The binder covers a patch of strand, helix and loop on a bacterial fluoroacetyl-CoA-specific thioesterase-like domain-containing protein. This surface mixes nonpolar and charged side chains with stretches of exposed backbone.

Target sequence: MLKEGMSLTLEKIVNENETAAKIASGALNVFATPILIAFMENASFELVQKELPAGETTVGISVDIKHLKANLVGDKIKCVSVLEKIDGKKLDFSVKVYHGDTLVGEGKHGRFIVNEEKFLSKLKG

The binder is a nanobody that meets the patch with its CDR2 and CDR3 loops.

Starting sequence: QLQLVESGGGLVQAGGSMRLSCAASRNIDNYSMGWHRQAPGKQRELVAKIRLEFMQYADSVKGRFTISRDNTKNTVYLQMNSLKVEDTAVYYCAAEGPVSKETYWGQGTQVTVSS

Backbone model:
Amino acid sequence: MLKEGMSLTLEKIVNENETAAKIASGALNVFATPILIAFMENASFELVQKELPAGETTVGISVDIKHLKANLVGDKIKCVSVLEKIDGKKLDFSVKVYHGDTLVGEGKHGRFIVNEEKFLSKLKG
Amino acid sequence: QLQLVESGGGLVQAGGSMRLSCAASRNIDNYSMGWHRQAPGKQRELVAKIRLEFMQYADSVKGRFTISRDNTKNTVYLQMNSLKVEDTAVYYCAAEGPVSKETYWGQGTQVTVSS
């Protein structure tokens, strides 16, 4: 059952294919901001997906974050996602990413609950 | 049908290490793969879970256990370090469709930690 205040911590190691240079979001061999966002989205997705019934999932609808510190390939980072607000099918999260005790990114993320089959069928026509 | 076969369990002294393996009968890219355990008289609990490059851990094993995968071998691993008597349980590999919730289980492998 979804409940405001629920949280999840995910971990990852920065891969060499996740740098700004590798994904063309920048020139340096540092952890790319779009991948930081993907990590935050995944933590928020996983946090609520375990509580949703079969056939339901969430889609991302907003991202408002700051990338505060750089990371190198091999760095172990963790993301803490907290479900802050439930408004019908709209879910609001706070997200924070750490390297050790150092905050490297933070912000807000929004997701919307959908039925997978219905959502995809409307797109396919 | 997805079939899962665990191996690597056994008897180990407290403070020791052990690695469990879970071989899948086909590609696991679209599954959330996990290790669960069931101690005598207790309910089965999630130990660790991996989907793609993202891992989660139960609080009781954080810092001691590491989940990983090798998709070229369709295999998931659980490296267990600094084992405690409280880690004694049958360990089950699971594959779950994240939206469908369909779950496939292995037969389990016993891990016994002696003091």
């Amino acid at each position: 059952m979804l409940k405001e205040g629920m949280s999840l911590t995910l971990e990852k190691i920065v891969n060499e294919n996740e740098t700004a240079a590798k994904i063309a979001s920048g020139a340096l061999n540092v952890f790319a901001t779009p991948i930081l966002i993907a990590f935050m989205e995944n933590a928020s997705f996983e946090l609520v997906q375990k509580e949703l019934p079969a056939g339901e999932t969430t889609v991302g609808i907003s991202v408002d974050i700051k990338h505060l510190k750089a990371n190198l390939v091999g760095d172990k980072i963790k993301c803490v996602s907290v479900l802050e607000k439930i408004d019908g099918k709209k879910l609001d999260f706070s997200v924070k990413v750490y390297h050790g005790d150092t905050l490297v990114g933070e912000g807000k993320h929004g997701r919307f609950i959908v039925n997978e089959e219905k959502f995809l069928s409307k797109l396919k026509g | 049908q997805l079939q899962l076969v665990e191996s690597g369990g056994g008897l180990v002294q407290a403070g020791g290490s052990m690695r469990l393996s879970c071989a899948a009968s086909r590609n696991i890219d679209n599954y959330s793969m996990g290790w669960h355990r069931q101690a005598p008289g207790k309910q089965r609990e999630l130990v660790a879970k991996i989907r793609l490059e993202f891992m989660q851990y139960a609080d009781s094993v954080k810092g001691r256990f590491t989940i990983s995968r090798d998709n070229t071998k369709n295999t998931v691993y659980l490296q267990m370090n600094s084992l405690k008597v409280e880690d004694t349980a049958v360990y089950y590999c699971a594959a779950e469709g994240p939206v469908s919730k369909e779950t496939y289980w292995g037969q389990g492998t016993q891990v016994t930690v002696s003091s």

Residues are numbered sequentially along each chain, not by an antibody scheme. Every structure and effect on binding here comes from computation rather than experiment. Each round makes one or more swaps in the working design, the best so far, and is judged against it.

## Round 1: R51Y and M55N

The binder's Arg51 grazes target Glu46, while its Met55 lies against target Lys12 and forms a backbone-to-backbone hydrogen bond with Glu11. Is binding gained or reduced with R51Y and M55N?

Prediction: Greatly reduced, and the pair is dropped. The variant cannot be placed reliably on the target. Losing a positive charge near Glu46 or methionine's packing could be responsible, but the effects cannot be separated.

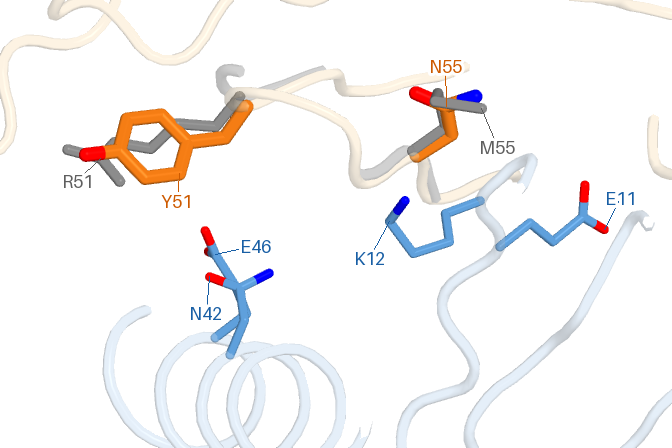
R51Y and M55N are laid onto the earlier design's pose, with old side chains gray, new ones orange, and target Glu11, Lys12, Asn42 and Glu46 blue. Dashes in these pictures mark polar contacts in a single prediction; the discussion ignores those that don't recur across predictions.

## Round 2: V99H

The binder's Val99 makes a backbone hydrogen bond with target Gly55 and nestles against Gly55, Thr57 and Glu116. Does V99H reduce affinity for the target?

Prediction: Yes, affinity seems to fall sharply, so valine stays. No dependable binding pose emerges. The larger, more polar ring may not fit where the two backbones come so close.

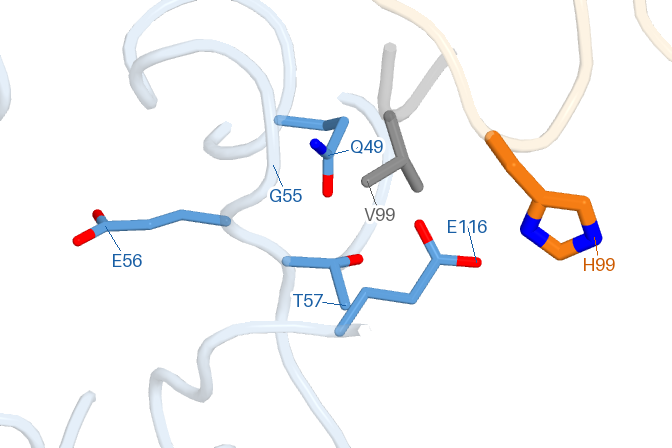
V99H is laid onto the earlier design's pose beside target Gly55, Thr57 and Glu116.

## Round 3: S100T

The binder's Ser100 only brushes target Ala54. What verdict would you give S100T?

Prediction: Neutral; binding is essentially flat, and serine is retained. Threonine makes the same glancing contact, suggesting that an extra methyl group is tolerated but finds little to grip.

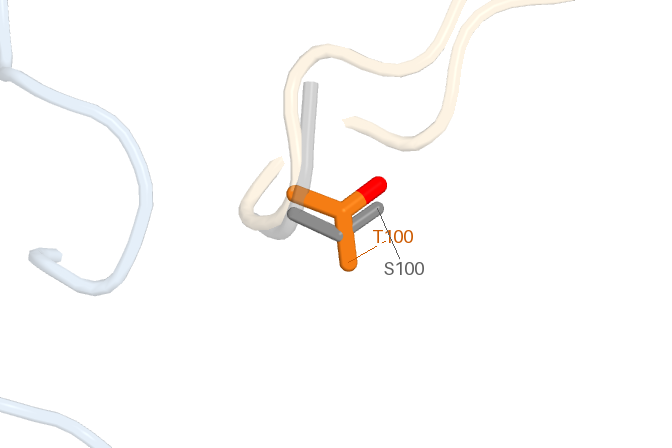
S100T is shown with no target residue near enough to draw.

## Round 4: M55V

The binder's Met55 pairs its backbone with target Glu11 and rests on Lys12. Verdict on M55V?

Prediction: Detrimental, so methionine stays. The variant's placement is uncertain. Valine has the same backbone groups, so the cause is probably its short, branched side chain, which may not lie along Lys12 as methionine can.

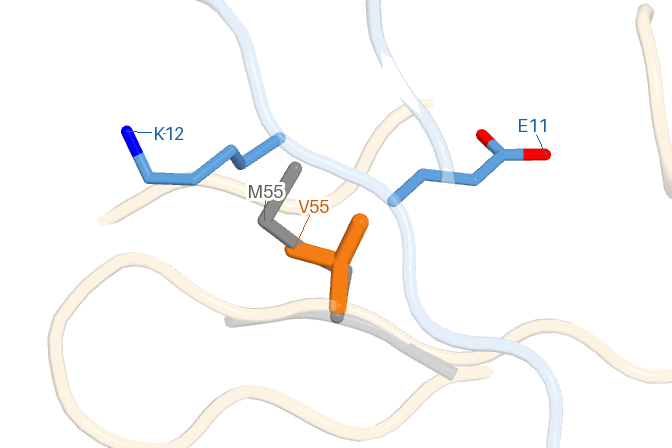
M55V is shown beside target Glu11 and Lys12.

## Round 5: F54R and K101T

The binder's Phe54 sits against target Lys12, Phe39 and Asn42. Binder Lys101 lies over target Ala54 and hydrogen-bonds to the backbone of Gln49 and Leu52. Do F54R and K101T damage the interface?

Prediction: Yes, binding likely suffers badly, and neither is kept. There is no trustworthy pose to inspect. Arginine would bring positive charge near Lys12, and threonine is probably too short for lysine's hydrogen bonds; either could matter.

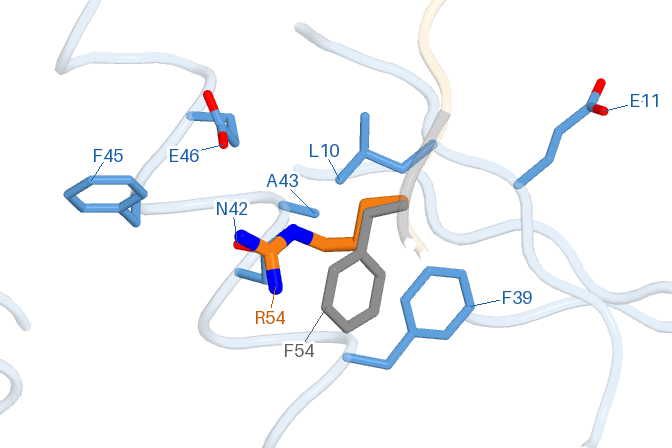
F54R is laid onto the earlier design's pose near target Leu10, Phe39, Asn42 and Glu46.

## Round 6: Q56H

The binder's Gln56 lies across target Leu8 and Leu10. Quick check on Q56H: gain, loss, or wash?

Prediction: Loss, and the swap is dropped. Histidine still touches Leu8 and adds a hydrogen bond to the backbone of target Thr9, but leaves Leu10. Covering that leucine may be worth more than the new bond.

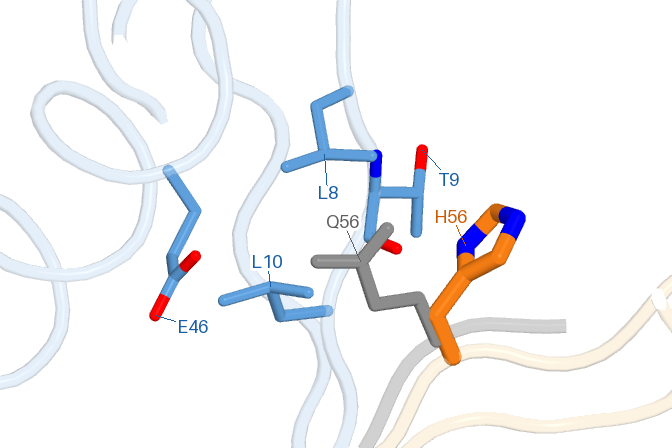
Q56H is shown with target Leu8, Thr9 and Leu10.

## Round 7: F54Y

The ring of binder Phe54 contacts target Lys12, Phe39 and Asn42. Is binding gained or reduced with F54Y?

Prediction: Gained, and F54Y enters the working design. Tyrosine keeps those contacts and also reaches target Leu10. It likely preserves the aromatic fit while filling the space between strand and helix more fully.

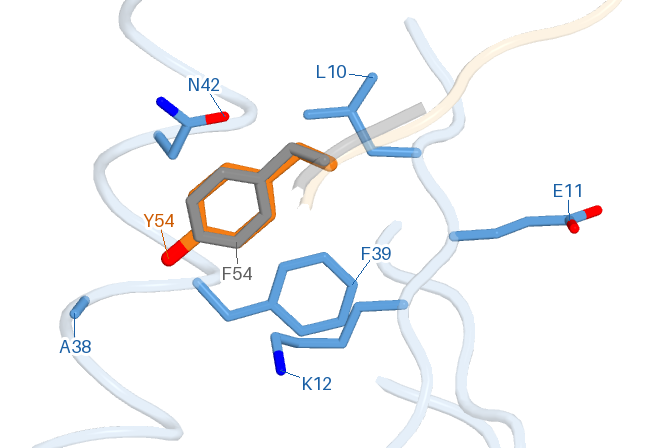
F54Y is shown among target Leu10, Lys12, Phe39 and Asn42.

## Round 8: Q56P

In the working design, binder Gln56 now rests on target Leu10. Does Q56P reduce affinity?

Prediction: Yes, affinity seems to drop steeply, and proline is discarded. The modelled complex is too uncertain to give contacts. Proline restricts the backbone and lacks an amide hydrogen, which could distort the neighbouring pairing of binder Met55 with target Glu11.

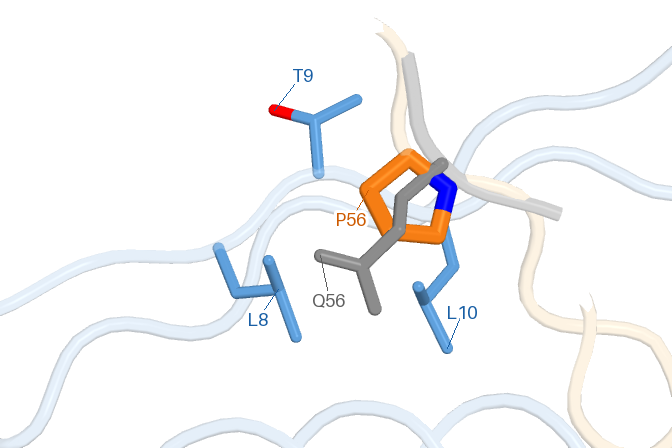
Q56P is laid onto the earlier design's pose beside target Leu8, Thr9 and Leu10.

## Round 9: V99R and K101I

Binder Val99 bonds to the backbone of target Gly55 and touches Thr57 and Glu116. Binder Lys101 crosses target Ala54 to the backbone of Gln49 and Leu52. What verdict would you give V99R with K101I?

Prediction: Unfavourable; binding goes far down, and both are dropped. Arg99 forms a salt bridge with Glu116 and Ile101 still touches Ala54, but both positions lose their hydrogen bonds to target backbone. Also gone are the working design's salt bridge from binder Arg51 to target Glu46 and its hydrogen bond from binder Pro98 to target Gln49. The new charge pair apparently cannot repay this wider disruption.

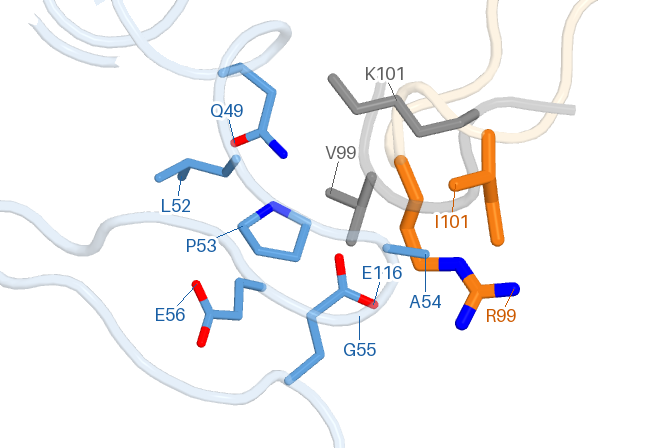
V99R and K101I are shown with target Gln49, Leu52, Ala54, Gly55 and Glu116.

## Round 10: K101H

Binder Lys101 leans on target Ala54 and donates hydrogen bonds to the backbone of Gln49 and Leu52. Verdict on K101H?

Prediction: Strongly detrimental, so lysine stays. Histidine touches target Lys50, Pro53 and Ala54 and keeps the bond to Leu52, but loses the one to Gln49. Lysine's reach and charged tip probably suit these backbone carbonyls better than added packing does.

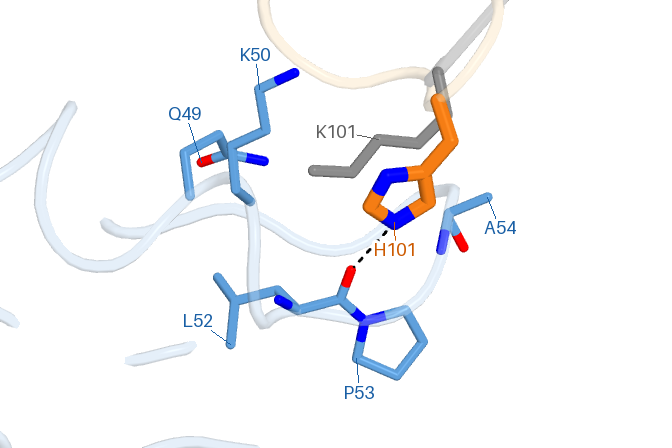
K101H is shown with target Gln49, Lys50, Leu52, Pro53 and Ala54.

## Round 11: P98T and K101M

The backbone of binder Pro98 hydrogen-bonds to target Gln49, while binder Lys101 engages Gln49, Leu52 and Ala54. Can you tell whether P98T and K101M damage the interface?

Prediction: Yes, binding likely suffers greatly, and the pair is set aside. No reliable pose is found. Methionine is long but cannot donate lysine's hydrogen bonds, and losing proline may loosen the loop; their shares are unknown.

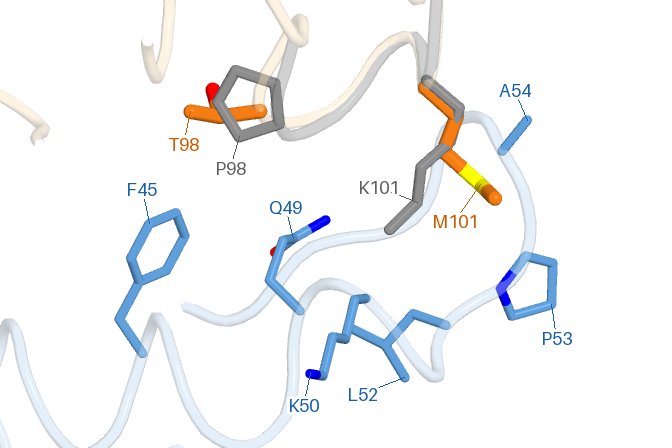
P98T and K101M are shown near target Phe45, Gln49, Leu52 and Ala54.

## Round 12: G97L

Binder Gly97, in CDR3, has no consistent contact with the target. Is G97L a gain, a loss, or a wash?

Prediction: A gain, and G97L joins F54Y in the working design. Leucine has no consistent target contact either, so contacts do not explain the result. Replacing flexible glycine might steady the loop.

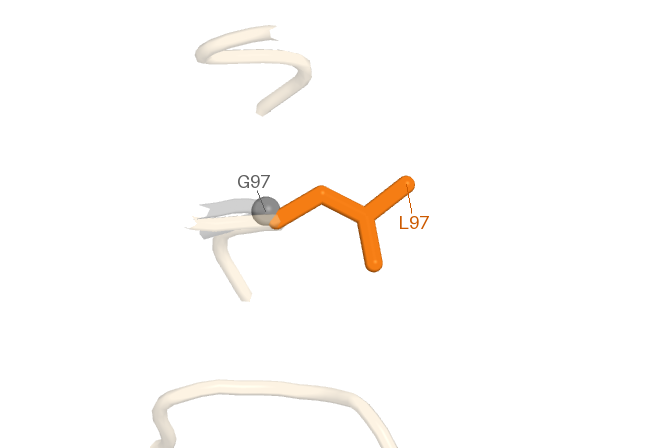
G97L is shown with no target residue near enough to draw.

## Round 13: E53G

Binder Glu53 forms a salt bridge with target Lys12 but also sits near the negative Glu18. Is binding gained or reduced with E53G?

Prediction: Neither; it is about unchanged, and glutamate stays. Glycine only skims target Glu11 and Lys12, while binder Met55 gains contact with target Glu11 and binder Gln56 with target Leu8. These contacts and relief from repulsion may offset the lost bridge.

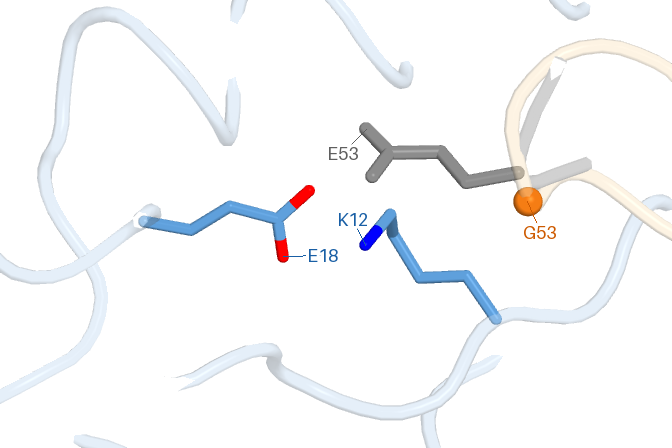
E53G is shown with target Lys12 and Glu18.

## Round 14: L52F and Q56Y

Binder Leu52 makes no lasting target contact, and binder Gln56 touches target Leu10. Do L52F and Q56Y reduce affinity?

Prediction: No, affinity seems to increase, and both enter the working design. Tyr56 covers target Leu8 and Leu10, although binder Tyr54 gives up Leu10. Phe52 makes no lasting target contact. A broad ring over the leucines is a plausible benefit, but neither swap is tested alone.

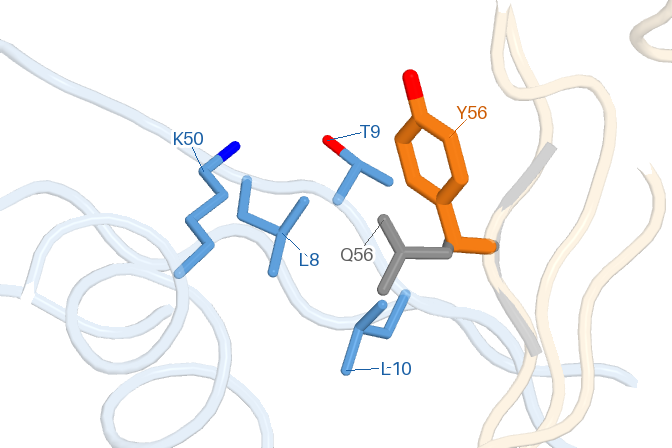
Q56Y is shown with target Leu8, Thr9, Leu10 and Lys50.

## Round 15: E53G

Binder Glu53 now hydrogen-bonds to target Asn15, while still pairing with Lys12 and lying near Glu18. What verdict would you give E53G in this setting?

Prediction: Neutral; binding is roughly flat, and the swap is not kept. Glycine again just grazes target Glu11 and Lys12. Glutamate's attractions may be cancelled by the nearby like charge and the cost of shedding water.

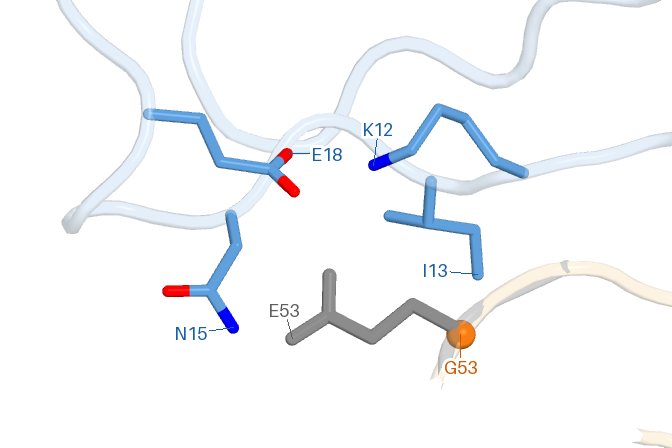
E53G is shown with target Lys12, Ile13, Asn15 and Glu18.

## Round 16: S100F

Binder Ser100 makes only light contact with target Ala54. Verdict on S100F?

Prediction: Highly detrimental, so serine stays. Phenylalanine reaches target Gly55 and Glu116, but binder Pro98 loses its hydrogen bond to target Gln49 and binder Val99 leaves target Thr57. Unlike the small threonine, this ring probably pushes its neighbours out of position.

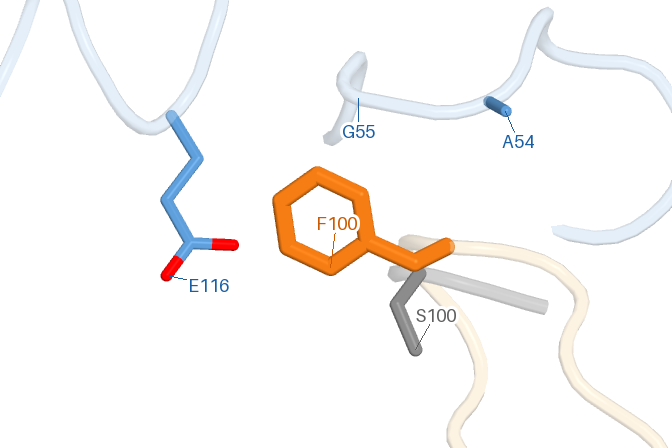
S100F is shown with target Ala54, Gly55 and Glu116.

## The resulting design

The best design overall carries L52F, F54Y, Q56Y and G97L. It is predicted to bind far better than the start, with a confidently modelled interface.

Final sequence: QLQLVESGGGLVQAGGSMRLSCAASRNIDNYSMGWHRQAPGKQRELVAKIRFEYMYYADSVKGRFTISRDNTKNTVYLQMNSLKVEDTAVYYCAAELPVSKETYWGQGTQVTVSS

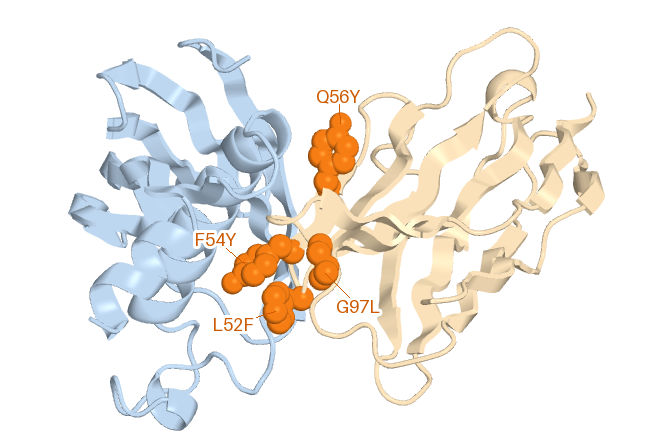
The whole final complex is shown with the target pale blue, the binder pale orange, and side chains that differ from the start as orange spheres.

## What does this target want from a binder?

In CDR2, the predictions favour tyrosine at 54, against target Lys12, Phe39 and Asn42, and methionine at 55, where the backbone pairs with target Glu11. They also favour Tyr56 over target Leu8 and Leu10, at least alongside binder Phe52. In the final model, binder Lys49 and Arg51 form salt bridges with target Glu46 and binder Tyr57 rests on target Glu11, though none is tested alone. Binder Glu53 appears dispensable despite its salt bridge.

In CDR3, they favour preserving the hydrogen bonds to target Gln49, Leu52 and Gly55, made by binder Pro98, a compact valine at 99 and a long, charged lysine at 101. Position 100 does best with a small side chain, and leucine outperforms glycine at 97 without steadily touching the target.

The predictions argue against bulky residues at binder positions 99 and 100, valine at 55, proline or histidine at 56, and replacing Lys101. In CDR3 especially, new contacts are not expected to pay off when they cost the existing hydrogen bonds.